Side-chain swaps in a nanobody against a cyanobacterial HNH endonuclease

Target, an HNH endonuclease from Cyanophyceae (possibly one domain of the protein): MPMQRERYPDDWDAIALQIKTEAGWKCQECGRECRRSGETLSDFIDRVVTETPSQLLDEIIDKPARFILTVAHLNHIPEDCRRENLKALCSVCHCRYDLKAMARKKRLKREYHGQQRLFDLDN

Starting nanobody, numbered sequentially along the chain: QVQLQESGGGLVQPGGSLRLSCIASGRTSSIYILGWFRQVPGKERTFVSGIRWSDGSPYYVNSVKGRFTISRDRAKNTVYLQMNSLKPEDTAVYYCAAIVLYPLKLYWGQGTQVTVSS

Predicted structure:
């Protein structure tokens, strides 16, 4: 699905950069170091290599998208950019957070439609 | 492909010195960082020291700063690790490692044992 950029404020990129910077370019859920804005993968390796075990360095090399920091809207409403609604998450933790929300929404939909069928049976 | 061959490990007493060498061969023009990791049994390999090949900038983990010195001979594609003031906690298998570009990949040598014991 294409991103609905029109639902984001005009200054979203500046808001997101501020949230990521305040998080120290680390995921606020799992703590992993993430690439900074404009940082190439090699520059990122330069910055973290001294503190990165070999297994994590392999992951940086093989799956670099896992080390991109994003900003999640906790209530999933892009227009709601209050500070308490924004969290800096690596792509892995952000995806996991969204999948949990999608599963909850799908379950609630099934329960609602079940209730509707019960009401319809009285007719 | 890059091949890495280490040498220079051995047994020394605490406070002693060793010099490790690693020669890189093959497609060495793509080397970005050449250096050393170490591993103790039951733990993963951790960074020790390395050189960014483009400008010779050295990197050190904090625990070895002031005791270990990394250097290079660009003509021989060789990196050296001078290890001074060795401690028992420096005991490990030391692996030469190369981070190369295009594509980004990590290569390892076979390892050389360093043992610091009285």
């Amino acid at each position: 699905m294409p991103m609905q950029r029109e639902r984001y404020p005009d200054d979203w990129d500046a808001i997101a950069l501020q949230i990521k910077t305040e998080a120290g370019w680390k995921c606020q859920e799992c703590g992993r170091e993430c690439r900074r804005s404009g940082e190439t993968l090699s520059d990122f390796i330069d910055r973290v290599v001294t503190e990165t075990p070999s297994q994590l360095l392999d992951e940086i090399i093989d799956k670099p998208a896992r080390f991109i920091l994003t900003v999640a809207h906790l209530n999933h409403i892009p227009e709601d950019c209050r500070r308490e609604n924004l969290k800096a998450l690596c792509s892995v933790c952000h995806c996991r957070y969204d999948l949990k929300a999608m599963a909850r929404k799908k379950r609630l939909k099934r329960e609602y439609h079940g209730q509707q069928r019960l009401f319809d049976l009285d007719n | 492909q890059v091949q890495l061959q280490e040498s220079g490990g051995g047994l020394v007493q605490p406070g002693g010195s060793l010099r490790l060498s690693c020669i890189a061969s093959g497609r060495t023009s793509s080397i970005y960082i050449l250096g050393w990791f170490r591993q103790v049994p039951g733990k993963e390999r951790t960074f020790v020291s390395g050189i960014r090949w483009s400008d010779g900038s050295p990197y050190y983990v904090n625990s070895v700063k002031g005791r270990f010195t990394i250097s290079r001979d660009r003509a021989k594609n060789t990196v050296y690790l001078q290890m001074n003031s060795l401690k028992p906690e420096d005991t490990a298998v030391y692996y030469c490692a190369a981070i190369v570009l295009y594509p980004l990949k990590l290569y390892w040598g076979q390892g050389t044992q360093v043992t610091v014991s009285s």

Every structure and outcome described here is a computed prediction, and none rests on a binding measurement.

1. R52K, in the nanobody's CDR2, ranks higher than the starting design. R52 forms a salt bridge with D46, on a helix of the target, and K52 keeps that bridge. The shorter lysine, with its compact charged tip, may fit beside the carboxylate more easily, though the contacts alone do not explain the gain. This variant becomes the best design so far.

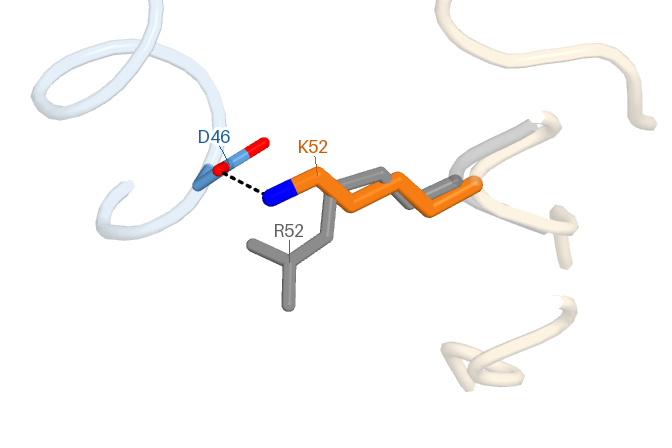
R52K beside target D46, with the old side chain in gray, the new one in orange and target residues in blue. In every panel, a dashed line is a polar contact in that particular model; the text counts only contacts that most of the models share.

2. With I99E in CDR3, predicted binding is greatly reduced. I99 lies at the edge of contact with the target's I45, V49 and L57, and the glutamate variant yields no reliable model of the complex. All of those neighbors are hydrophobic, so a carboxylate here would probably lose its water with nothing to pair with in return. Even a lightly touching residue can face a surface that restricts its chemistry. I99 stays.

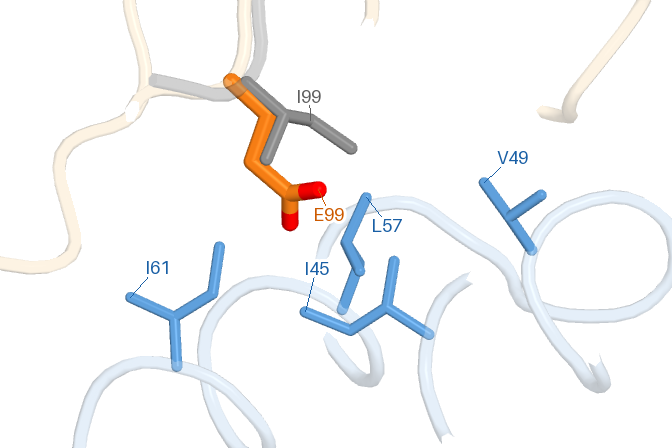
I99E laid onto the earlier design's pose, with target I45, V49, L57 and I61.

3. K105I, also in CDR3, ranks lower than the best design so far. Lysine only grazes the target's I61, and isoleucine does no more. The changes appear in neighboring loop residues: L101 gains packing against target S42 and L104 against I60, while L104 loses I45 and L106 loses I61. The branched side chain may shift the loop without adding any useful contact of its own. The swap is dropped.

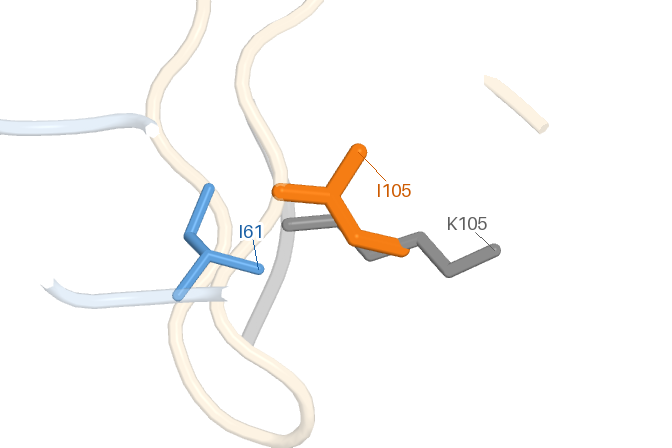
K105I and target I61.

4. The CDR3 swap L106T sharply reduces predicted binding. L106 rests against the target's L57 and I61, whereas with threonine the nanobody cannot be placed on the target with confidence. Threonine is shorter, branches close to the backbone and carries a hydroxyl, so it is probably a poor substitute for leucine against these aliphatic side chains. L106 is kept.

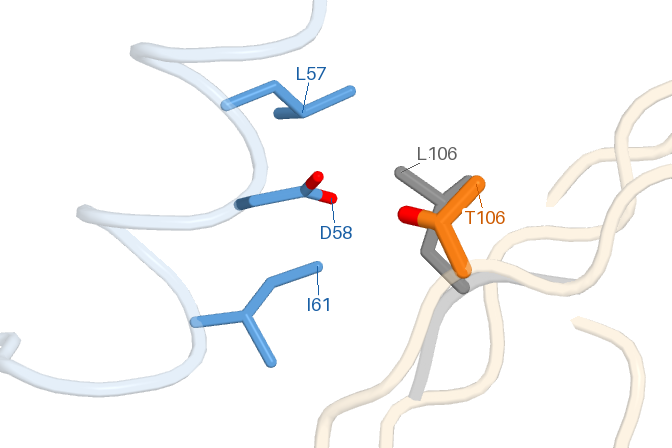
L106T with target L57, D58 and I61.

5. Y59I, in CDR2, ranks lower. In the best design so far, Y59 hydrogen-bonds to target D46 and packs against T50. Isoleucine has no group that can make the hydrogen bond, and it only brushes T50. The nanobody's V61 picks up packing on T50, but this apparently does not make up the loss. The position seems to need both reach and a polar tip, and the swap is not carried forward.

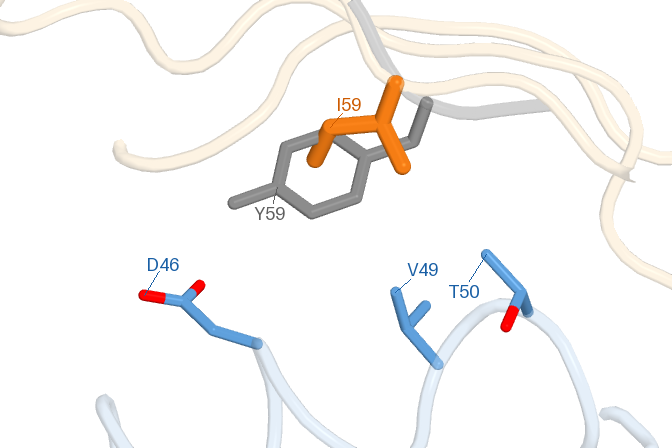
Y59I with target D46, V49 and T50.

6. Predicted binding is also reduced by Y59D. The tyrosine's hydrogen bond to target D46 and its packing on T50 give way to a negative charge close to D46. Elsewhere, the nanobody's Y32 loses its hydrogen bond to D46, and framework residue R45 loses a backbone hydrogen bond to target S54. Repulsion between the carboxylates is a likely cause, and it may unsettle the pose beyond the swapped residue. Polarity alone is evidently not enough here, and Y59 remains.

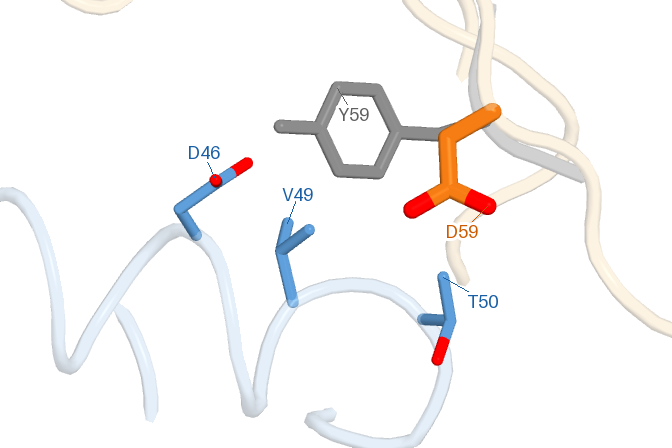
Y59D with target D46, V49 and T50.

7. The K105F variant ranks below the best design so far. Phenylalanine, like the lysine it replaces, makes only glancing contact with target I61. The ring adds hydrophobic surface that the target does little to cover, which may be unfavorable, but no change in contacts accounts for the drop. K105 is retained.

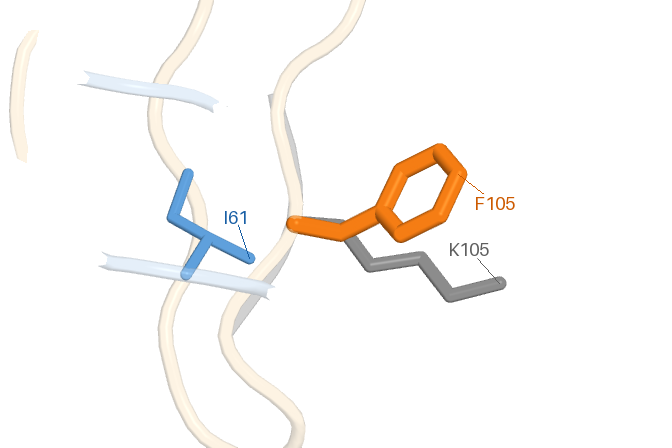
K105F and target I61.

8. K105L likewise reduces predicted binding. Leucine stays as marginal to target I61 as lysine is. In the same loop, L101 gains packing on the target's L41 and S42, and L104 gains I60, so the new contacts do not explain the lower rank. As with isoleucine at this position, they may reflect a shifted CDR3 that fits no better overall. The swap is set aside.

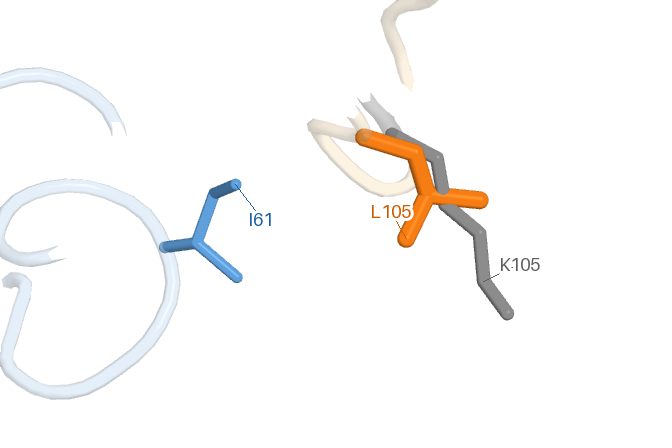
K105L and target I61.

9. L106E ranks far lower. The leucine's packing against target L57 and I61 is replaced by no dependable binding pose at all. Glutamate would bring a charge to this hydrophobic surface, and the target's nearby D58 could repel it as well. Together with the threonine result, this suggests that the site tolerates polar replacements poorly. The design keeps L106.

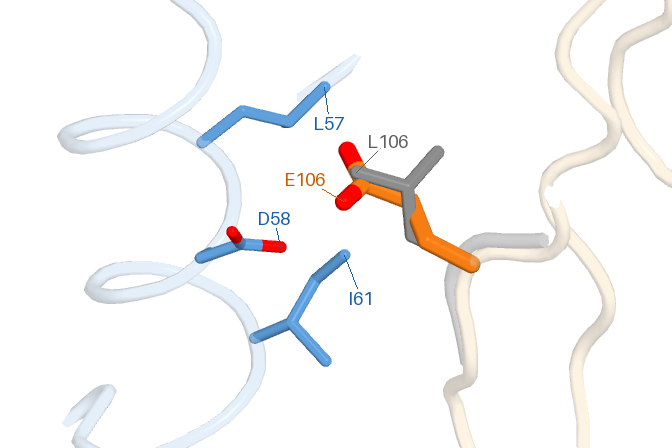
L106E laid onto the earlier design's pose, with target L57, D58 and I61.

10. Y32F, in CDR1, improves predicted binding. Y32 packs against the target's S42 and D46 and hydrogen-bonds to D46. Phenylalanine gives up that bond, keeps the packing and also reaches I45. Elsewhere, the nanobody's K52 now packs on D46 and I99 on L57, while framework residue F37 loses its packing on S54. Removing the hydroxyl plausibly lets the ring settle closer to the hydrophobic part of the helix, and the lost bond may cost little because K52 and Y59 still engage D46. R52K/Y32F is now the best design so far.

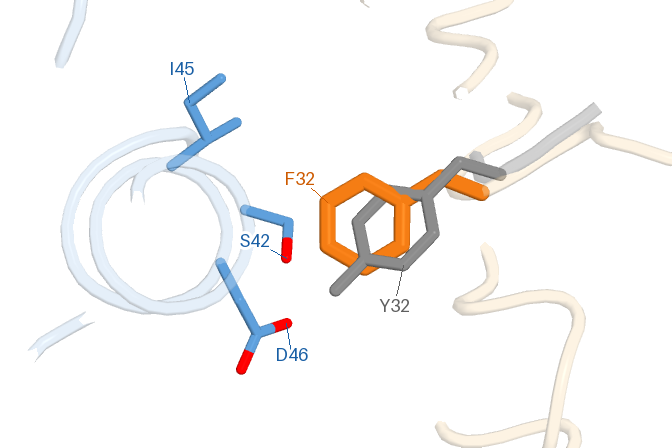
Y32F with target S42, I45 and D46.

11. K105M leaves predicted binding essentially unchanged. Methionine skims target I61 just as lysine does. Both side chains are long, flexible and unbranched, which may be why methionine is tolerated where isoleucine, phenylalanine and leucine are not, although those were tried before Y32F was added. The positive charge itself appears dispensable. With nothing gained, K105 stays.

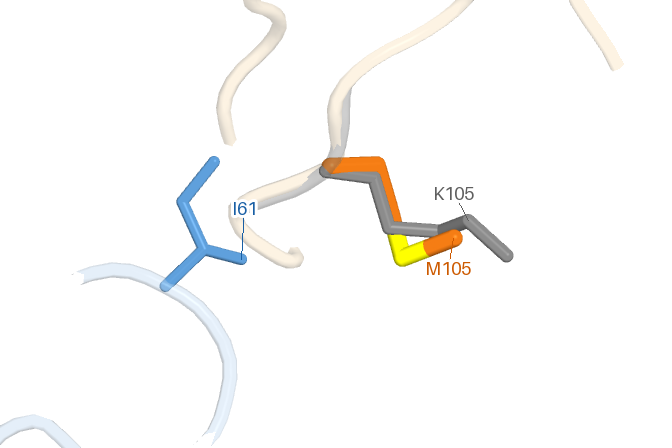
K105M and target I61.

12. K52A ranks much lower than the best design so far. K52 packs against target D46 and forms a salt bridge with it, while alanine makes no lasting contact with the target. The nanobody's F32 also loses its packing on I45, and I99 its packing on L57. Since arginine and lysine both form the bridge and alanine cannot, a long, positively charged side chain here probably helps hold the surrounding interface in place. K52 is kept.

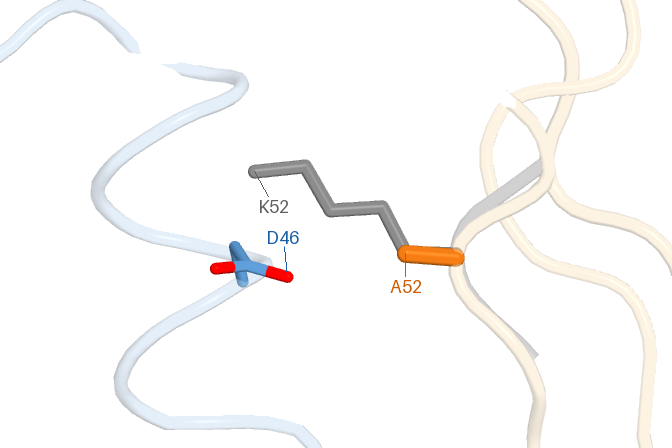
K52A and target D46.

13. Predicted binding is strongly reduced by I33V in CDR1. I33 only just reaches the target's D46 and V49, and valine, one carbon shorter, has no consistent contact with the target. The nanobody's F37 regains packing on S54, while I99 loses L57. These modest changes do not fully explain so large a drop. The isoleucine may fill a small space at the interface or support neighboring nanobody side chains. It remains in the design.

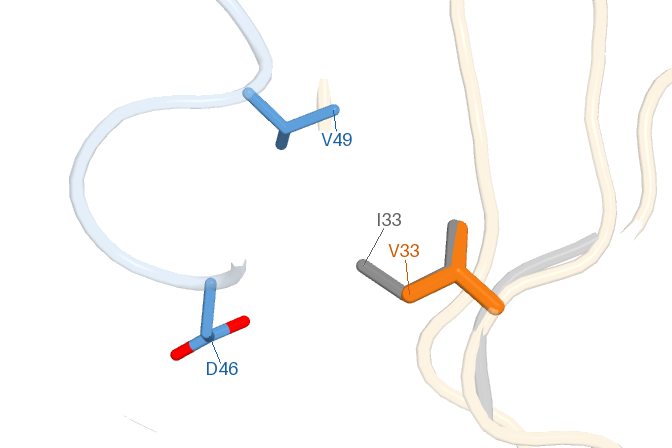
I33V with target D46 and V49.

14. L106W produces a variant that ranks far lower. In the best design so far, L106 packs on target L57, and with tryptophan no convincing pose emerges. Tryptophan is largely hydrophobic, but its broad, rigid ring is probably too big for the space. With a smaller polar residue, a charged one and a bulky aromatic all faring badly, the position appears to select for size and shape as well as hydrophobicity. Leucine is retained.

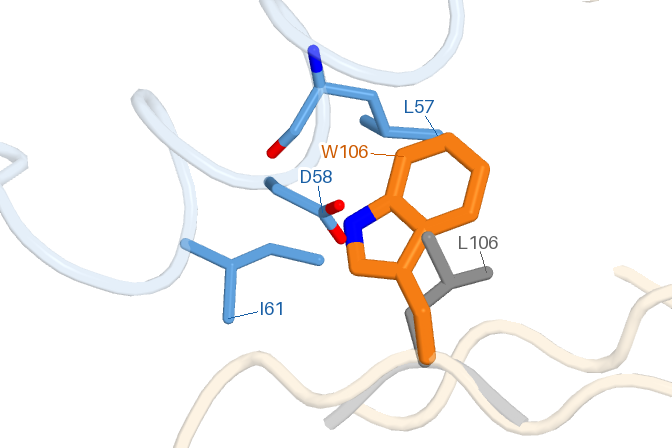
L106W laid onto the earlier design's pose, with target L57, D58 and I61.

15. Y59K ranks higher than the best design so far. Tyrosine offers a hydrogen bond to target D46 and packing on T50. Lysine forms a salt bridge with D46, hydrogen-bonds to its backbone, and packs against both V49 and T50. Its long hydrocarbon stem can lie along the target while the charged tip meets the aspartate. That reading also fits the earlier swaps here, since isoleucine lacks the polar tip and aspartate is short and carries the same charge as D46. Y59K is carried forward.

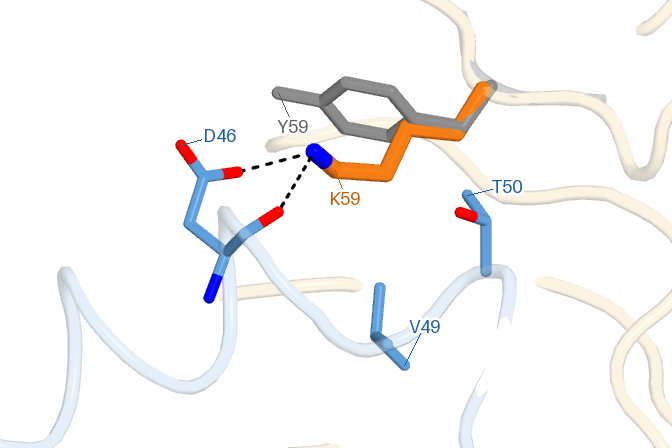
Y59K with target D46, V49 and T50.

The best design overall is Y32F/R52K/Y59K, which ranks far higher than the starting nanobody and has a confidently predicted interface.

Final sequence: QVQLQESGGGLVQPGGSLRLSCIASGRTSSIFILGWFRQVPGKERTFVSGIKWSDGSPKYVNSVKGRFTISRDRAKNTVYLQMNSLKPEDTAVYYCAAIVLYPLKLYWGQGTQVTVSS

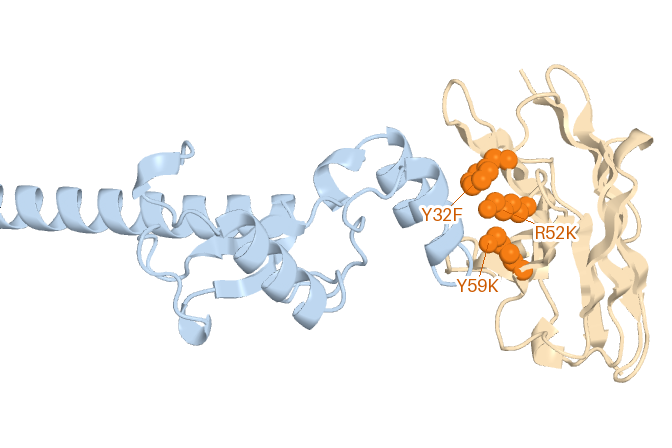
The final complex, with the target in pale blue, the nanobody in pale orange and the side chains that differ from the start as orange spheres.

On this target, the predictions favor a binder that combines positive charge at D46 with closely fitted hydrophobic packing around it. Lysine is the preferred residue tried at nanobody positions 52 and 59, both of which form salt bridges with D46. At position 32, phenylalanine is favored over tyrosine and packs against the target's S42, I45 and D46.

The hydrophobic surface formed by the target's L41, I45, L57 and I61 is met by aliphatic residues in CDR3. In the final model, L104 covers L41, I45 and I61, while I99 and L106 rest on L57. The predictions favor keeping I99 and L106, along with I33 in CDR1, despite how little it appears to touch. Position 105 contributes little direct contact and does best with a flexible, unbranched lysine or methionine.

The nanobody's framework supplies the rest of the modelled interface. F47 packs on target V49 and T50, F37 on L57, and W108 on S54. E44 packs on P53 and Q55 and hydrogen-bonds to the backbone of S54 and Q55, while R45 makes backbone hydrogen bonding with S54. None of these residues, nor L104, was swapped, so their importance is inferred from contacts alone.

The predictions argue against acidic side chains at nanobody positions 59, 99 and 106, against losing the D46 partner at 52 or 59, and against shortening I33. They also disfavor a polar or oversized replacement for L106, and branched or aromatic hydrophobic residues at 105.